# Side-chain swaps in a minibinder against Cas4

The target is the archaeal CRISPR-associated exonuclease Cas4.

Target sequence: MIRDKITAADLMNYAYCPRIVYFTRVINLPQTKSAKQKKGLEKDFSFKKDTNRNKVIKGKSYDSNLIKKYSISLETEEYATKVDCLLINEKLKEAYPLQLKYAKKPLCGFYKTQKLQLLFEAMLIEKVLKYSVPHGYIKYDLSGDLVKIDLNDRQELFEVIEKVKEIIKKEIFPPATKYKKRLVDNCYRRFY

Starting binder sequence: SEARRELEAQIRSAFRENERALMEALARKDLSPEEKARAIRASAEKSQQLFEQSVEALEALQRQ

Folding the sequences together gives this model.
């Protein structure tokens, strides 16, 4: 049994570099205060920008029945996540997670790690809140883009979850990826 | 295996010592902002070394 619950960060780390999952969950590396402080500040900034932008989003594209909720913690026996922004359509009994990124939209449209986070949130929204989640959104604040992401296909989510569980439960040191620098590049995000 | 668990414990201990050293430095009231920034950078550089050393050791153990 996994002592700590699986989070969206575990899946995002796996997609970025599976060896990060080994170091964070098998070795159980500590998180420095500098990395924690920086992460908290980025989250606060994101919430403030979303609040300022609610007027723009509300005025342009959404069904009048949408309810907005922020900072929703969802938890099951095995999984935990925090959804920063959730759009609720009571008429359809649907909910749509919205990710806020202080960044420009990438040329490829969005990153795999960002979709995995939305898929993980969708699974927990369905399990805990009992809404269907056919899609979610990424808002790229620096370019002003709102990207709609289809979330109906859950195969990749379940494959990643099983790989994460395997690393943690069996304490497997995963093989190197072709992106050899990603483990070292992650050091500054954890410690700086 | 026992060898892997011992290596993992050694890796964990090295990273905890690096964290302890950083936290001790940041708790000092007599450090300037520049001195604190240097401590953070030194800790990050040590962490990079520890990741590289840990990967080498884990890969070597796998080849046995």
């Amino acid at each position: 049994m996994i002592r700590d619950k699986i989070t969206a960060a575990d899946l995002m780390n796996y997609a970025y570099c599976p060896r990060i999952v080994y170091f964070t969950r098998v070795i159980n590396l500590p998180q420095t205060k500098s990395a924690k402080q920086k992460k908290g500040l980025e989250k606060d900034f994101s919430f403030k920008k979303d609040t300022n932008r609610n007027k723009v989003i509300k005025g342009k594209s959404y069904d009048s029945n949408l309810i907005k909720k922020y900072s929703i913690s969802l938890e099951t026996e095995e999984y935990a996540t925090k959804v920063d922004c959730l759009l609720i359509n009571e008429k359809l009994k649907e909910a749509y997670p919205l990710q806020l990124k202080y960044a420009k939209k990438p040329l490829c449209g969005f990153y795999k790690t960002q979709k995995l986070q939305l898929l993980f949130e969708a699974m927990l929204i369905e399990k805990v809140l009992k809404y269907s989640v056919p899609h979610g959104y990424i808002k790229y604040d620096l370019s002003g883009d709102l990207v709609k992401i289809d979330l109906n296909d859950r195969q990749e989510l379940f494959e990643v979850i099983e790989k994460v569980k395997e690393i943690i439960k069996k304490e497997i040191f995963p093989p190197a990826t072709k992106y050899k620098k990603r483990l070292v590049d992650n050091c500054y995000r954890r410690f700086y | 295996s026992e060898a892997r668990r011992e290596l993992e414990a050694q890796i964990r201990s090295a990273f905890r010592e690096n964290e302890r050293a950083l936290m001790e430095a940041l708790a000092r009231k007599d450090l300037s902002p520049e001195e604190k920034a240097r401590a953070i950078r030194a800790s990050a550089e040590k962490s990079q070394q520890l990741f590289e050393q840990s990967v080498e050791a884990l890969e070597a153990l796998q080849r046995q």

All structures and outcomes are computed rather than measured, and each effect comes from comparing predicted interfaces.

## 1. S43T

The starting design is the first template, meaning the best design so far. S43T alters a serine in its second helix that has no lasting contact with the target.

The S43T variant is predicted to bind far less tightly than the template. It finds no reliable pose, a result the contacts do not explain.

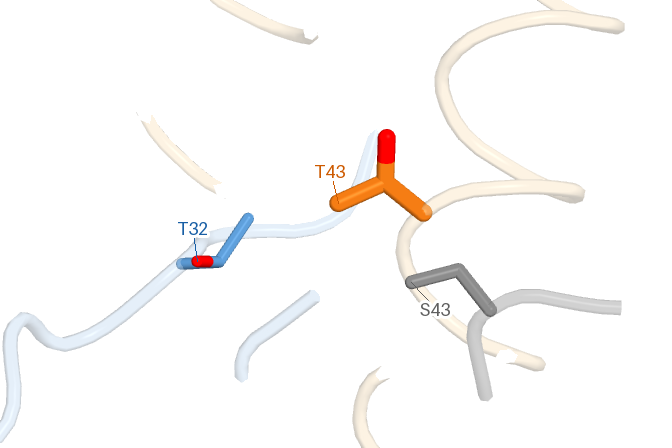
Close-up of S43T near target T32, with the old side chain in gray, the new one in orange and target residues in blue. Dashes in these pictures mark polar contacts in a single prediction; only those that persist from model to model count as bonds in the text.

## 2. M23F+L58M+E59N

Binder M23, in the first helix, has no consistent target partner. In the second, L58 rests against target Y22, F23 and F173, and E59 forms a salt bridge with target R19.

Following these swaps, predicted binding is severely impaired and the placement becomes uncertain. Asparagine cannot keep the salt bridge, which may contribute, but no swap is isolated.

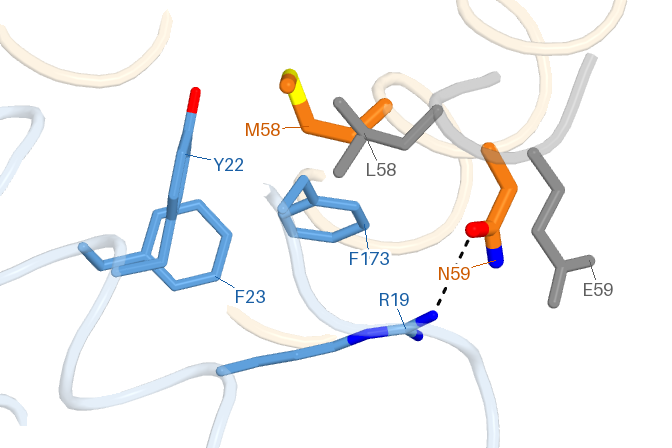
L58M and E59N with target R19, Y22, F23 and F173.

## 3. F15N+I40F+F51L

Binder F15, in the first helix, touches target L29. In the second, I40 makes no stable contact, while F51 sits among target F23, L29, L183 and C187.

The predictions place this variant far below the template, without a dependable pose. Removing two aromatic rings plausibly weakens the nonpolar interface, though any of the swaps could be responsible.

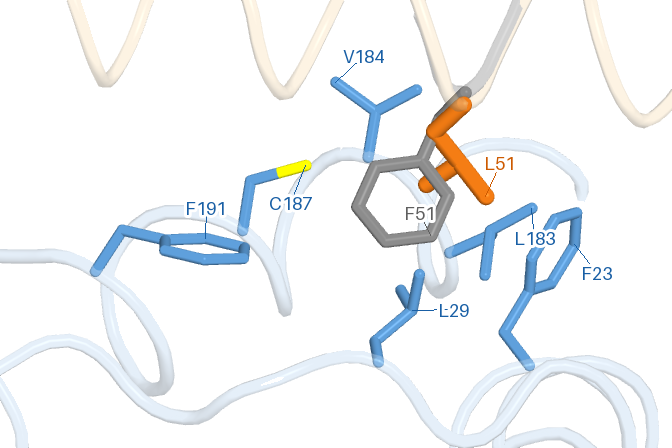
F51L, overlaid on the template's pose, with target F23, L29, L183, V184, C187 and F191.

## 4. F15V

This swap shrinks the binder side chain that meets target L29.

F15V appears strongly unfavorable to predicted binding, and no clear pose emerges. Valine is still nonpolar, so the position probably needs the reach of a large side chain. That would also fit the variant containing F15N.

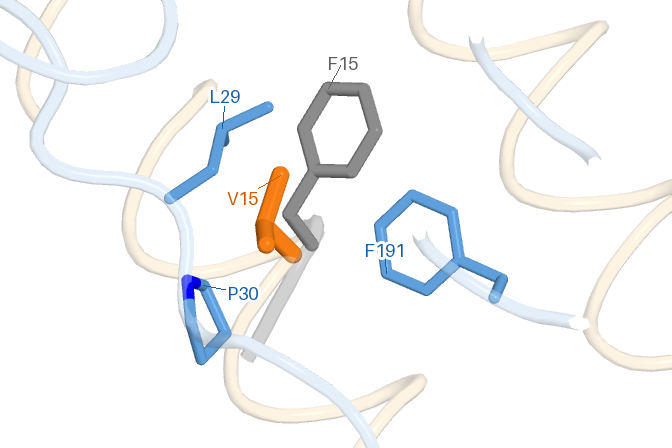
F15V, overlaid on the template's pose, with target L29, P30 and F191.

## 5. E8V+L26F+L58V

Binder E8, in the first helix, hydrogen-bonds to target Y22, touches I27 and lies near the like-charged E171. Binder L26 has no regular partner, and L58 contacts target Y22, F23 and F173.

This variant is expected to bind much less tightly than the template and cannot be placed reliably. Any relief of charge repulsion may be outweighed by the lost hydrogen bond or the shorter side chain at 58.

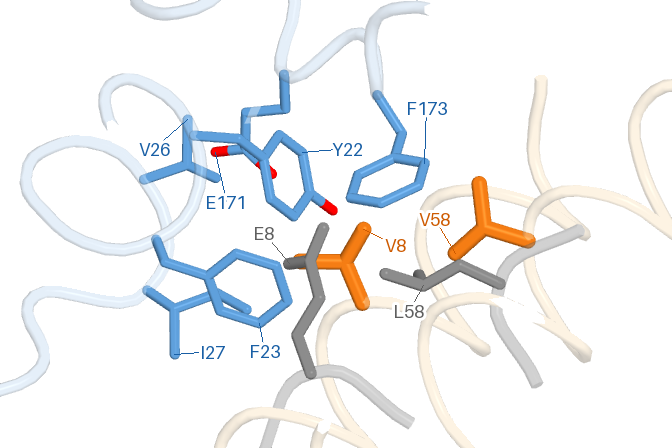
E8V and L58V with target Y22, F23, V26, I27, E171 and F173.

## 6. E19K+R41M+L58V

Binder E19, in the first helix, only grazes target P30, Q31 and T32. R41 has no persistent contact, and L58 lies against the target's aromatic Y22, F23 and F173.

After these swaps, modelled binding drops sharply and the pose is unresolved. Valine may again be too small at 58, but the charge reversal at 19 is another candidate.

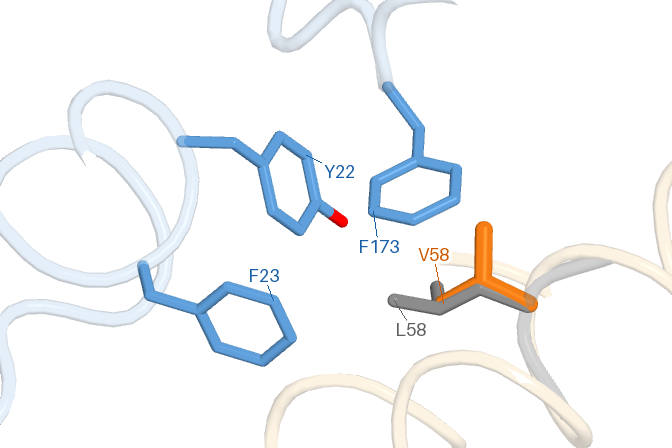
L58V, overlaid on the template's pose, with target Y22, F23 and F173.

## 7. R4E+R12E+E59P

In the first helix, binder R4 brushes target Y22, E171 and F173, while R12 leans on target I27 and hydrogen-bonds to the backbone of V26 and I27. Binder E59 pairs with target R19.

The variant's predicted binding falls far below the template's, with no trustworthy pose. Glutamate cannot donate arginine's hydrogen bonds, and proline removes a salt bridge and tends to disrupt helices. Their separate effects are unknown.

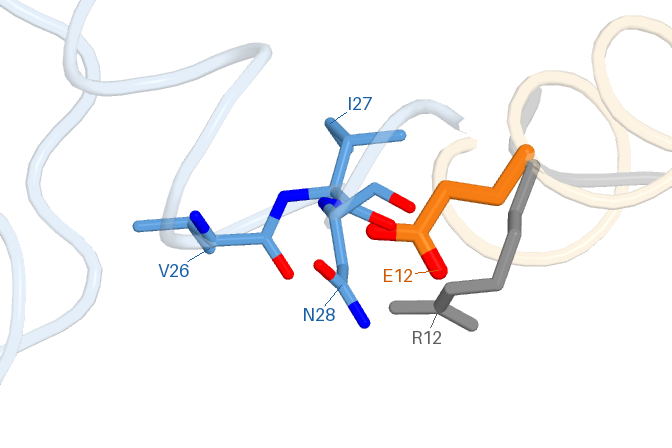
R12E, overlaid on the template's pose, with target V26, I27 and N28.

## 8. V55Y

Binder V55, in the second helix, nestles against target F23 and F173.

V55Y seems highly unfavorable to predicted binding, leaving the binder without a settled position. Tyrosine is probably too bulky for the space beside these two rings.

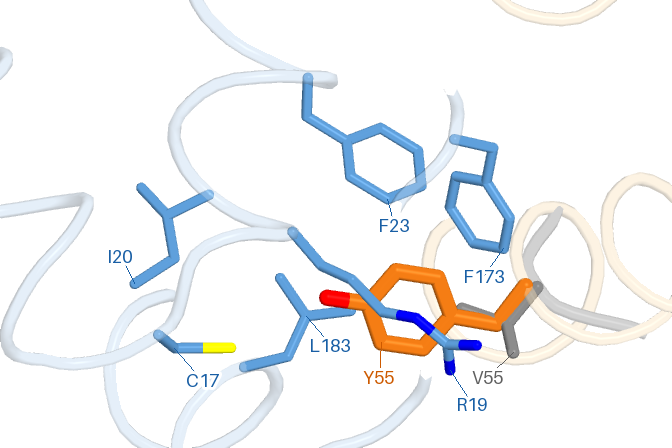
V55Y, overlaid on the template's pose, with target C17, R19, I20, F23, F173 and L183.

## 9. S43T+F51M+L58I

All three swaps lie in the second helix. Binder S43 has no lasting contact, F51 meets target F23, L29, L183 and C187, and L58 meets target Y22, F23 and F173.

This variant is predicted to bind more tightly and becomes the template. M51 retains target F23, L183 and C187, I58 retains F23 and F173, and T43 has no regular partner. Binder Q62 loses its hydrogen bond to the backbone of target F173.

Flexible methionine and branched isoleucine may fit the nonpolar surface better together, but the contacts show no obvious gain and no single swap can be credited. S43T, so costly alone, is tolerated in this combination.

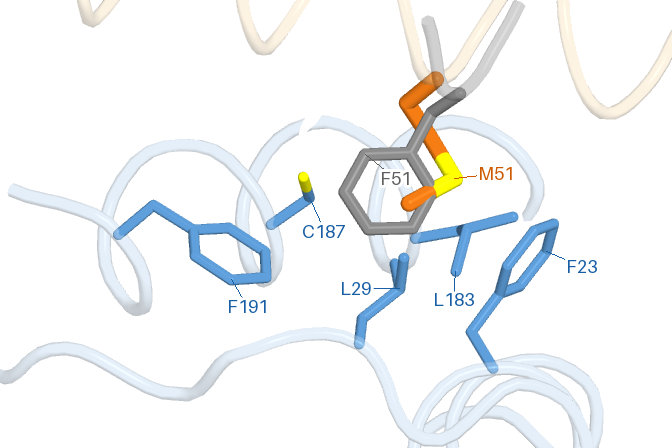
F51M with target F23, L29, L183, C187 and F191.

## 10. E19I

In the current template, binder E19 hydrogen-bonds to target T32.

Following E19I, the complex shows greatly impaired predicted binding and no reliable pose. Isoleucine's side chain cannot hydrogen-bond, so losing this polar link is a likely cause.

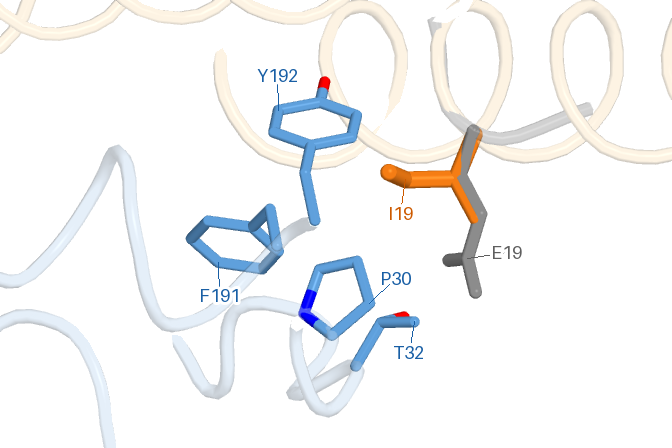
E19I, overlaid on the template's pose, with target P30, T32, F191 and Y192.

## 11. S47L+M51E+I58L

Binder S47, in the second helix, lightly touches target C187 and F191. M51 contacts target F23, L183 and C187, and I58 contacts F23 and F173.

The predictions put this variant far below the template and leave its placement uncertain. Burying a charge at 51 among nonpolar residues is the likeliest cause, although the other swaps may contribute.

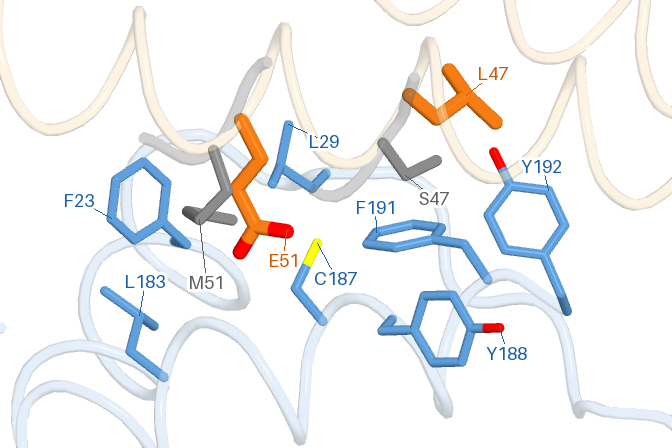
M51E and S47L, overlaid on the template's pose, with target F23, L29, L183, C187, Y188, F191 and Y192.

## 12. E19F

This swap puts an aromatic ring in place of the binder glutamate that hydrogen-bonds to target T32.

E19F appears very unfavorable to predicted binding, with no convincing pose. Together with E19I and the variant containing E19K, it suggests that an acidic hydrogen-bond acceptor matters more here than bulk.

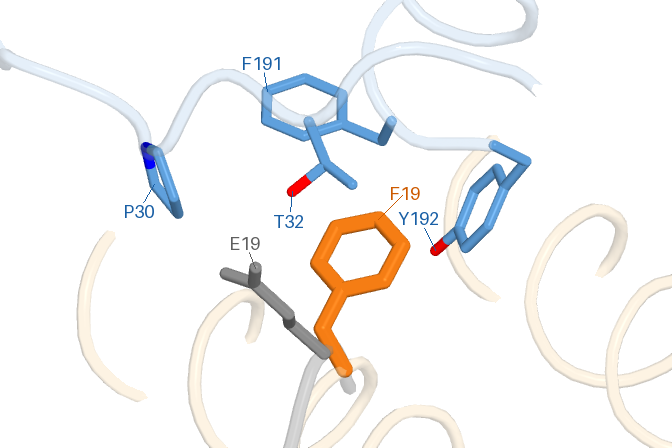
E19F, overlaid on the template's pose, with target P30, T32, F191 and Y192.

## 13. E8K

Binder E8 hydrogen-bonds to target Y22 and touches I27, but sits close to the negative charge of target E171.

The E8K variant is expected to bind more tightly and is carried forward as the template. K8 forms a salt bridge with target E171 and lies along V26 and I27. Binder I58 and E59 gain contacts with target Y22 and F173, respectively, while binder R4 loses a hydrogen bond to Y22. Turning repulsion into attraction probably explains the gain, something valine at 8 could not do.

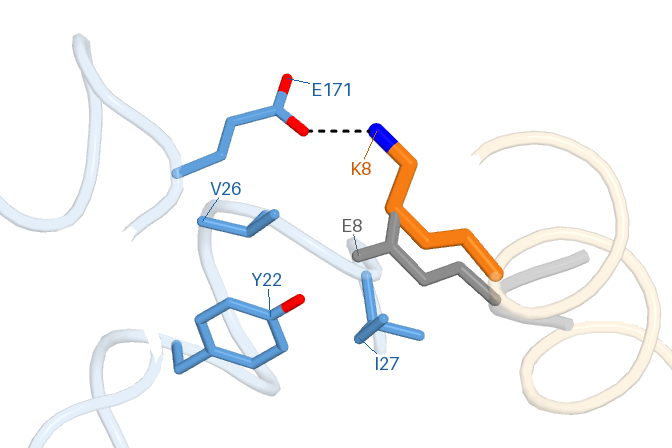
E8K with target Y22, V26, I27 and E171.

## 14. R16W

Binder R16, in the first helix, has no consistent contact with the target.

Following R16W, predicted binding improves, and the variant becomes the template. W16 rests on target P30. Binder E19 also gains P30 and binder A44 gains target F191, while the new I58 and E59 contacts from step 13 disappear. Aromatic rings pair well with proline, so tryptophan probably helps by extending the nonpolar interface onto this loop.

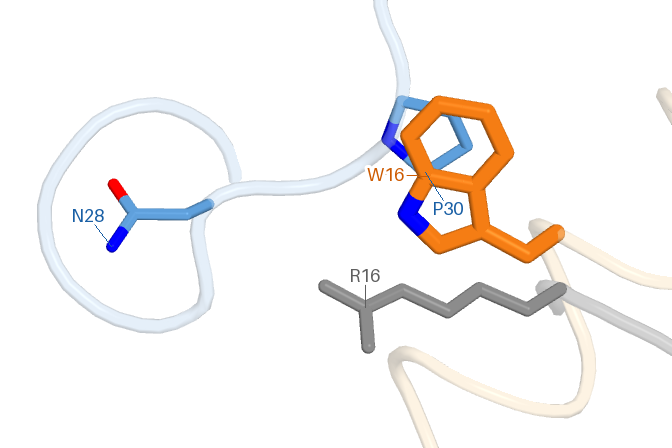
R16W with target N28 and P30.

## 15. A44K

Binder A44, in the second helix, sits against target Y188 and F191.

Predicted binding places A44K far below the template. K44 touches and hydrogen-bonds to Y188 but loses F191. Binder F15 picks up target F191 and I58 regains Y22, yet binder E19 loses a salt bridge with target R190. The long, charged side chain seems to disturb a close fit, at a cost the new contacts do not repay.

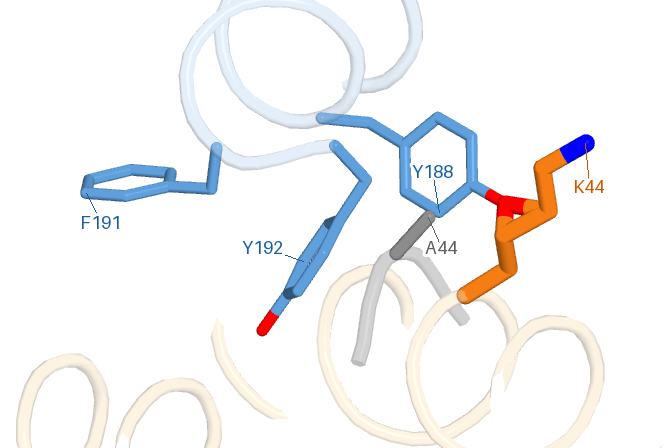
A44K with target Y188, F191 and Y192.

## 16. S54E

Binder S54, in the second helix, lies against target F23.

S54E appears strongly unfavorable to predicted binding, and no dependable pose remains. A larger, charged side chain is probably hard to accommodate against the phenylalanine ring.

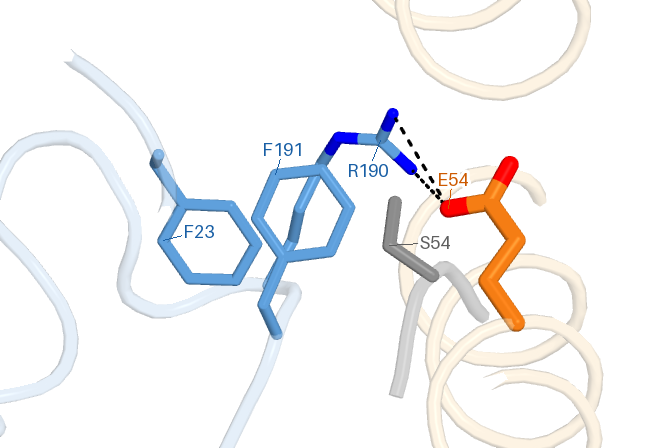
S54E with target F23, R190 and F191.

## Final design

The best design is the template from step 14, carrying E8K+R16W+S43T+F51M+L58I. It is predicted to bind far better than the start, and its modelled interface is confident.

Final binder sequence: SEARRELKAQIRSAFWENERALMEALARKDLSPEEKARAIRATAEKSQQLMEQSVEAIEALQRQ

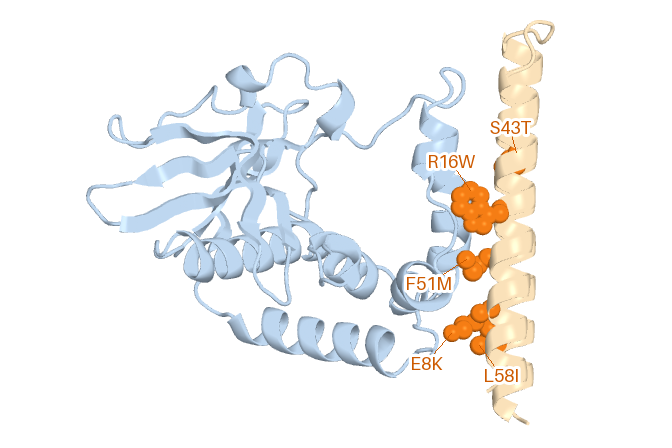
The whole final complex, with the target in pale blue, the binder in pale orange and side chains that differ from the start as orange spheres.

## What the predictions favor

On the binder's second helix, the predictions favor medium-sized nonpolar side chains, M51, V55 and I58, against the patch formed by target F23, F173, L183 and C187. Support for M51 and I58 comes only from a combined swap. Small residues suit binder 44, against target Y188 and F191, and binder 54, against F23.

On the first helix, they favor large aromatics at 15 and 16, meeting target L29 and P30. They also favor complementary charges, with binder K8 facing target E171 and binder E19 facing target R190. The E59 salt bridge to target R19 and the R12 hydrogen bond to the backbone of target I27 persist, though neither is tested alone.

The swaps to avoid put long, charged residues at 44 or 54, a bulky ring at 55, a small residue at 15 or a nonpolar one at 19. A charge at 51, valine at 58 and proline at 59 also look unfavorable, on the weaker evidence of combined swaps.